# Pairing a minibinder with an acidic Listeria surface

A protein surface that mixes carboxylates with hydrophobic side chains poses a chemical problem: covering its greasy parts can also strip water from the charges beside them. The target here, a DUF1871 domain-containing protein from Listeria, presented such a site to the β-sheet of a 93-residue minibinder.

Target sequence: MRNKVKDVIDEWDPIEVLPFAPSDEYDSEINQIVYFLNRREITDFELADKIEKVFIDAFDDSIIQFTKKEYLAISRKILSENTE

Starting binder: SLIERAKEIAEKFPKSEVKIEDNPFDKMVNIIMPKEDAFILFRRLGIDAEEKLNSPRLVHYLYVTVDGQLYGILILKQPDGKRVVIRIRELPQ

Co-folded model of the target and the binder:
């Protein structure tokens, strides 16, 4: 689960920083998302809202301007069981 | 310390929004401030403010060591040039 969240978030790279930042640059946001997932069952919509909140809190909504559909796609990648 | 420095920044730059994240996994500070305040802050920190704030690049990342502690500094510039987002993280050695 944690590795899945990290793989999805790092591949997404919403501020395009990972080519020149440490590989753990998003780990604070990843940890918050994992903590949220571990406390209860949540829907893909609830996870999408949490991802949005976490990234806007970190980087401001002037930088983070993704649509609800885009966050939903990220949440569904995280919750997918058919990823190897 | 990073937390004490963050409190000083909040006092000296009242237009800034400073958020301290001090948890078991991460020690970092997220700052959102006007570009002109960031210019003053960077000069005080010994960062090349002209290069970081006036270049066409919107994203910069710096590594700085202070008293044996490595820090990562992420700089994000708004496309309209009004405000800057700055993250300062303690990094593992």
């Amino acid at each position: 689960m944690r590795n899945k969240v990290k793989d999805v978030i790092d591949e997404w790279d919403p501020i395009e920083v990972l080519p020149f930042a440490p590989s753990d640059e998003y780990d604070s946001e990843i940890n918050q998302i994992v903590y949220f997932l571990n406390r209860r069952e949540i829907t893909d919509f609830e996870l999408a809202d949490k991802i949005e909140k976490v990234f806007i809190d970190a980087f401001d909504d002037s930088i983070i301007q993704f649509t609800k559909k885009e966050y939903l796609a990220i949440s569904r990648k995280i919750l997918s069981e058919n990823t190897e | 310390s990073l937390i004490e420095r963050a409190k000083e920044i909040a006092e000296k730059f009242p237009k800034s929004e400073v958020k301290i994240e001090d948890n078991p996994f991460d020690k970092m500070v997220n700052i959102i401030m006007p570009k002109e305040d960031a210019f003053i802050l960077f000069r005080r920190l010994g960062i090349d403010a002209e290069e970081k704030l006036n270049s066409p690049r919107l994203v910069h990342y710096l590594y700085v060591t202070v008293d044996g502690q490595l820090y990562g500094i992420l700089i994000l510039k708004q496309p309209d040039g009004k405000r800057v987002v700055i993250r300062i993280r303690e990094l593992p050695q």

Each design was compared with the best one so far, called the reference, and every swap was made in the binder. All structures and effects on binding came from computation rather than experiment.

## Strands 2 and 3

Ile32→Lys, on strand 2, greatly improved the modelled interface. Isoleucine had simply rested against target Asp60. Lysine kept that contact, added a salt bridge to the same residue, and hydrogen-bonded to the backbone of target Ile56 and Asp57. Its ammonium group probably suited this cluster of oxygen atoms as a hydrocarbon could not. Binder Tyr63 also gained a hydrogen bond to the backbone of target Phe20. This design became the reference.

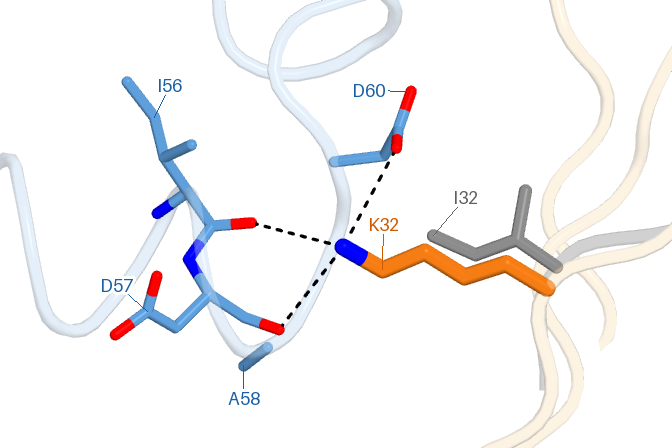
Ile32→Lys, with the old side chain in gray, the new one in orange, and target Ile56, Asp57, Ala58 and Asp60 in blue. The close-ups each come from a single predicted structure, whose polar contacts are dashed; a bond that most other predictions lack is treated as absent in the text.

Asp26→Ala, on the same strand, left the modelled interface essentially unchanged and was not kept. Aspartate had lain against target Ser28, which alanine only grazed, suggesting that this contact contributed little.

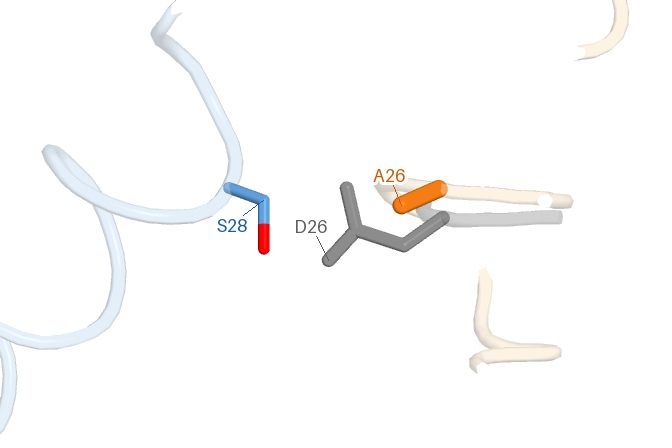
Asp26→Ala beside target Ser28.

With Tyr63→Glu, on strand 3, the modelled interface deteriorated. Tyrosine had covered target Pro22 and bonded to the backbone of target Phe20. Glutamate hardly reached the proline and, when charged, has no hydrogen to donate. Binder Tyr61 also lost its hold on target Glu25, and binder Leu74 left target Ile15. An aromatic ring seemed the better partner for this target loop, and tyrosine stayed.

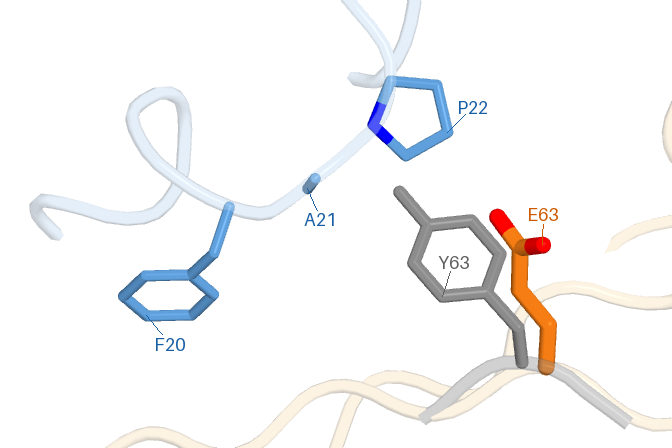
Tyr63→Glu near target Phe20, Ala21 and Pro22.

Back on strand 2, Asp26→His made no appreciable difference to the modelled interface. Histidine retained the contact with target Ser28, reached target Asp27 and hydrogen-bonded to target Asn31. The extra contacts brought no evident benefit, and the reference stood.

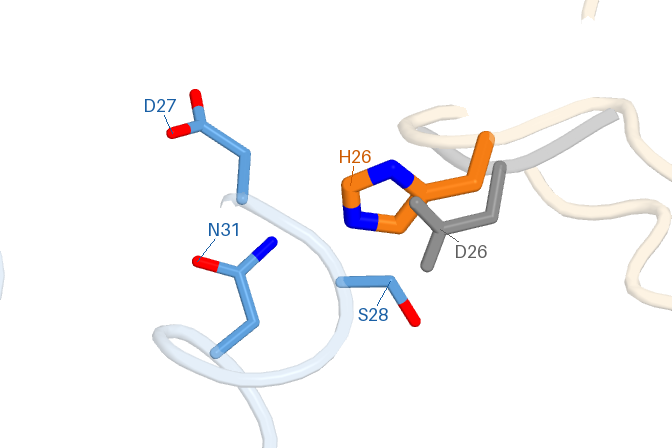
Asp26→His with target Asp27, Ser28 and Asn31.

## Strand 5 and its neighbours across the interface

When Lys19→Arg, Arg87→Lys and Arg89→Met came together, the modelled interface deteriorated sharply. On strand 5 of the reference, Arg87 formed salt bridges with target Glu25 and Glu29, bonded to the Glu25 backbone and leaned on target Phe59. Binder Arg89 paired with target Asp24 and Glu25, whereas Lys19, on strand 1, only brushed target Asp57. The new design could not be placed reliably, so its contacts were unknown. Losing the strand 5 arginines was a plausible cause, although no swap was isolated.

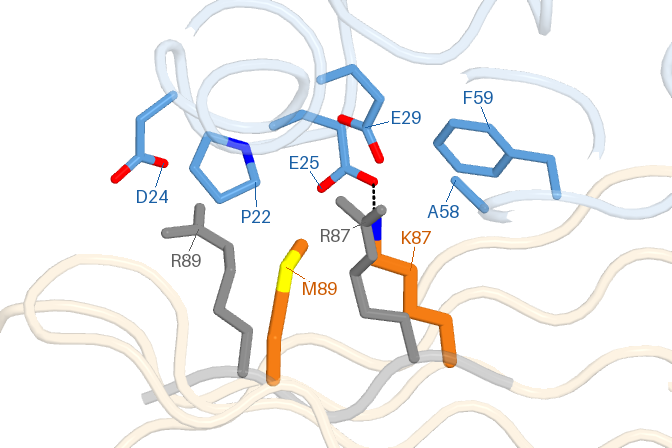
Arg87→Lys and Arg89→Met, with target residues including Asp24, Glu25, Glu29 and Phe59.

Met28→His, Arg87→Met and Arg89→His also produced a large deterioration in the modelled interface. Met28, on strand 2, had made only glancing contact with target Ser28, while the arginines had engaged the target's acidic cluster. Methionine is uncharged and histidine mostly so at neutral pH, which probably left those acids without partners. Again, no dependable bound arrangement emerged.

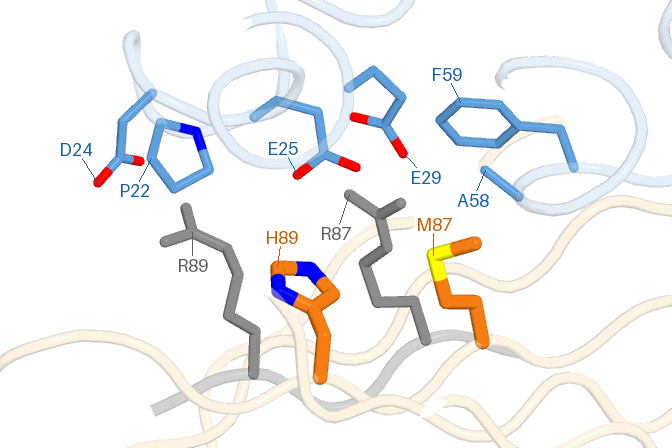
Arg87→Met and Arg89→His, with target residues including Asp24, Glu25, Glu29 and Phe59.

With Arg89→His alone, the modelled interface deteriorated severely, and the binder's position was once more uncertain. Histidine presumably lacked the reach and charge with which arginine had bridged target Asp24 and Glu25. This swap could have sufficed to spoil the preceding design, leaving the separate role of Arg87 unresolved. None of these strand 5 designs was kept.

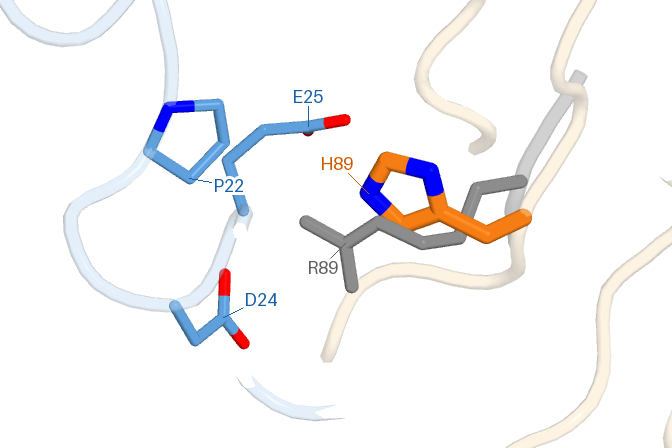
Arg89→His beside target Pro22, Asp24 and Glu25.

## Around target Asp60 and Ser62

The modelled interface held level after Gln78→Met, in a binder loop. Glutamine had hydrogen-bonded to target Ser62, whereas methionine lay against target Asp60 and Ile63. Binder Pro79 took up contact with the serine, while Lys32 lost its bond to the backbone of target Asp57. Gains and losses may have cancelled, and the reference remained.

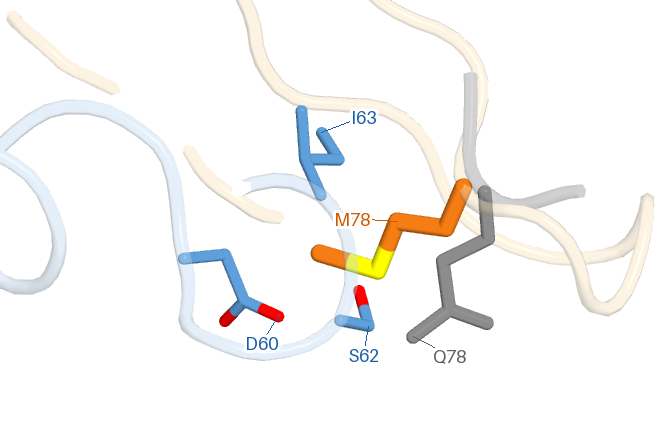
Gln78→Met among target Asp60, Ser62 and Ile63.

Gln78→Ser improved the modelled interface. Serine still touched target Ser62, though without glutamine's hydrogen bond, and binder Arg83 gained a salt bridge to target Asp60. The smaller side chain may have helped indirectly by making room for that arginine. Ser78 joined Lys32 in the reference.

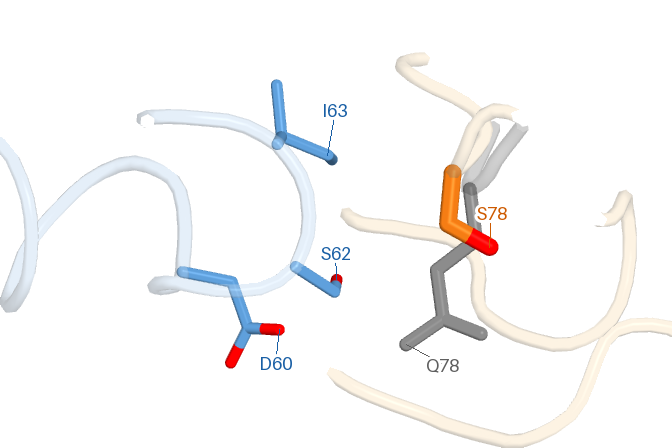
Gln78→Ser among target Asp60, Ser62 and Ile63.

Under Lys32→Ile, which restored the starting residue, the modelled interface deteriorated. Isoleucine still met target Asp60, but the salt bridge and the bonds to the backbone of target Ile56 and Asp57 disappeared. This supported the idea that lysine's charged tip was what mattered, and lysine was retained.

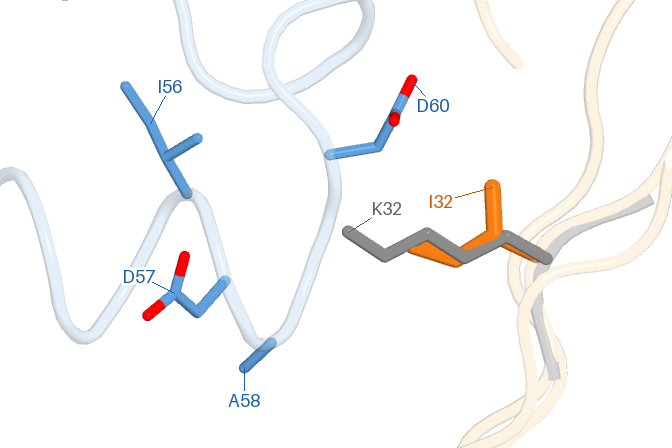
Lys32→Ile facing target Ile56, Asp57, Ala58 and Asp60.

The next design combined Lys32→Leu, Leu76→Ile and Leu91→Tyr, and its modelled interface deteriorated greatly. Leu32 touched target Asp60 without any of lysine's polar bonds. Ile76, on strand 4, preserved contact with target Ile15, Phe59 and Ile63, and Tyr91, in a loop, stayed against target Pro22. Among other shifts, binder Lys19 paired with target Asp60 and binder Tyr63 lost its backbone bond. Removing Lys32 probably contributed, but the other swaps may have added to the cost. All were dropped.

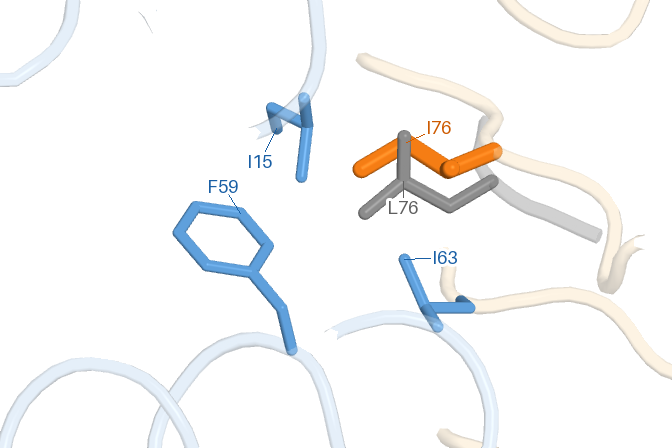
Leu76→Ile against target Ile15, Phe59 and Ile63.

Lys32→Asp, Lys77→Glu and Leu91→Ile likewise caused a steep deterioration in the modelled interface and were set aside. Asp32 brought a negative charge close to target Asp60, plausibly turning attraction into repulsion. Position 77, on strand 4, barely reached target Ile63 with either side chain, and Ile91 largely withdrew from target Pro22. The Arg83 salt bridge, the Ser78 contact and the Tyr63 hydrogen bond also vanished from the binder, so the damage could not be pinned on one swap.

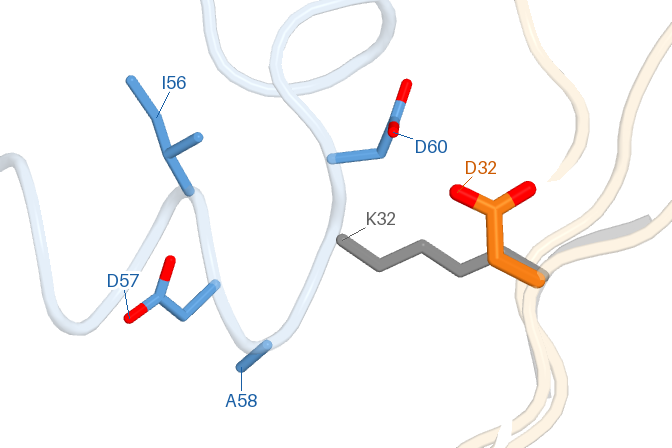
Lys32→Asp facing target Ile56, Asp57, Ala58 and Asp60.

After Arg83→Tyr, on strand 5, the modelled interface deteriorated. The salt bridge to target Asp60 was lost, and tyrosine found no lasting partner. Binder Lys32 also lost its backbone bonds, and Ser78 parted from target Ser62, suggesting that these neighbouring interactions supported one another. Arginine stayed.

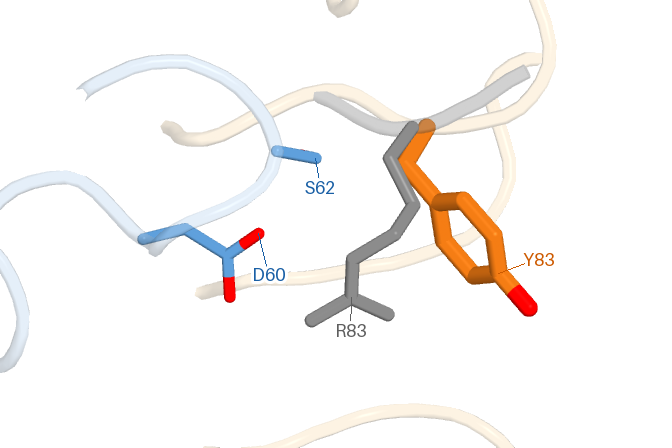
Arg83→Tyr near target Asp60 and Ser62.

## Across the face of the sheet

Glu8→Lys, Asp26→Ile and Leu76→Ala together improved the modelled interface, and all entered the reference. Position 8, on helix 1, had no persistent target contact before or after. In the preceding reference, Asp26 had hydrogen-bonded to target Ser28; isoleucine instead nestled against target Asp27 and Ser28. Ala76 gave up nearly all of leucine's packing with target Ile15, Phe59 and Ile63.

Elsewhere, binder Glu21 bonded to target Ser28 and binder Asn30 to the backbone of target Ala58, although binder Glu17 approached the like charge of target Asp60. The sheet may have settled differently, or a more positive binder may have suited the acidic target. The contacts did not show which swap helped.

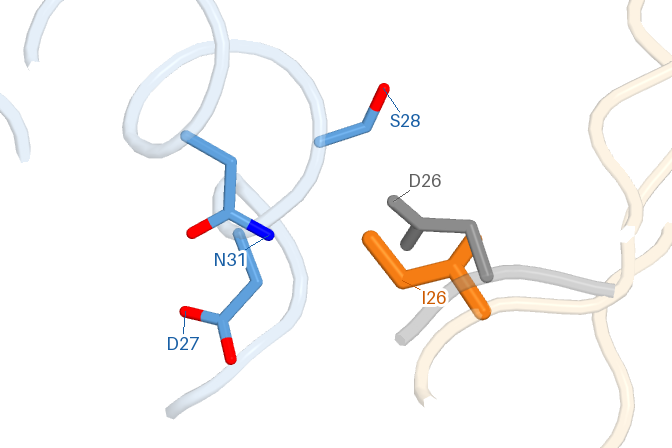
Asp26→Ile with target Asp27, Ser28 and Asn31.

With Leu74→Glu, Pro79→Thr and Arg87→Trp, the modelled interface deteriorated drastically. Leu74, on strand 4, had sat against target Ile15, Val17, Glu25 and Phe59, while loop residue Pro79 only skimmed target Ser62. No trustworthy complex was obtained, and the design was dropped. Placing a carboxylate on a largely hydrophobic patch was a likely liability, as was removing arginine's charge from beside target Glu25 and Glu29.

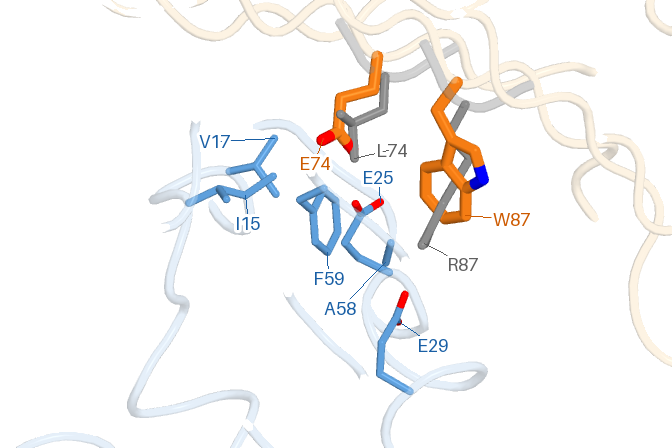
Leu74→Glu and Arg87→Trp with target Ile15, Val17, Glu25, Glu29, Ala58 and Phe59.

Ile26→Val, Asn30→Thr and Arg89→Asn made the modelled interface deteriorate, leaving the reference in place. On strand 2, valine lost touch with target Asp27 and Ser28, and threonine lacked the bond to the backbone of target Ala58. Asn89 scarcely reached target Glu25 and formed no salt bridges, and binder Tyr63 lost its hydrogen bond. Any of these losses could have contributed, although the complex remained defined without Arg89.

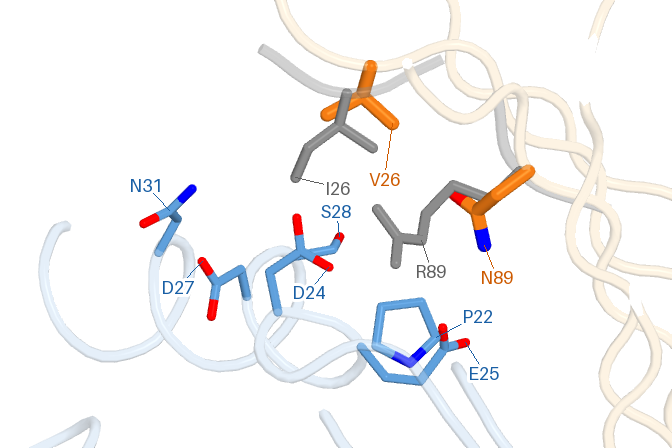
Arg89→Asn and Ile26→Val, with target residues including Asp24, Glu25, Asp27 and Ser28.

## The whole interface

The best design overall carried Glu8→Lys, Asp26→Ile, Ile32→Lys, Leu76→Ala and Gln78→Ser, and its modelled interface was greatly improved over the start.

Final binder: SLIERAKKIAEKFPKSEVKIEDNPFIKMVNIKMPKEDAFILFRRLGIDAEEKLNSPRLVHYLYVTVDGQLYGILIAKSPDGKRVVIRIRELPQ

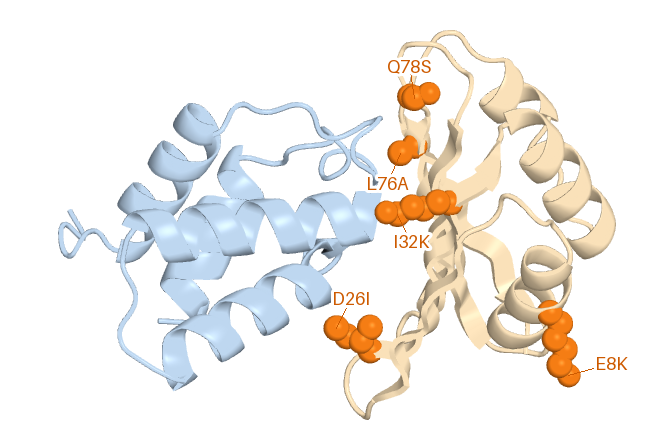
The final complex, with the target in pale blue, the binder in pale orange, and side chains that differ from the start as orange spheres.

The predictions favored long, positive side chains opposite the target's acids: Lys32 and Arg83 at target Asp60, and Arg89 at target Asp24 and Glu25. Arg87 appeared to serve target Glu25 and Glu29 similarly, though it was never swapped alone. They also favored aromatic Tyr63 at target Pro22 and a small serine at binder position 78. Binder Tyr61, Leu74 and Val85 supplied packing whose individual value went untested, while positions 26 and 76 could accommodate quite different side chains.

In these models, the changes to avoid were removing the positive charges that met the target's acids, and placing carboxylates directly against target Asp60, the Pro22 loop or the hydrophobic patch around Phe59.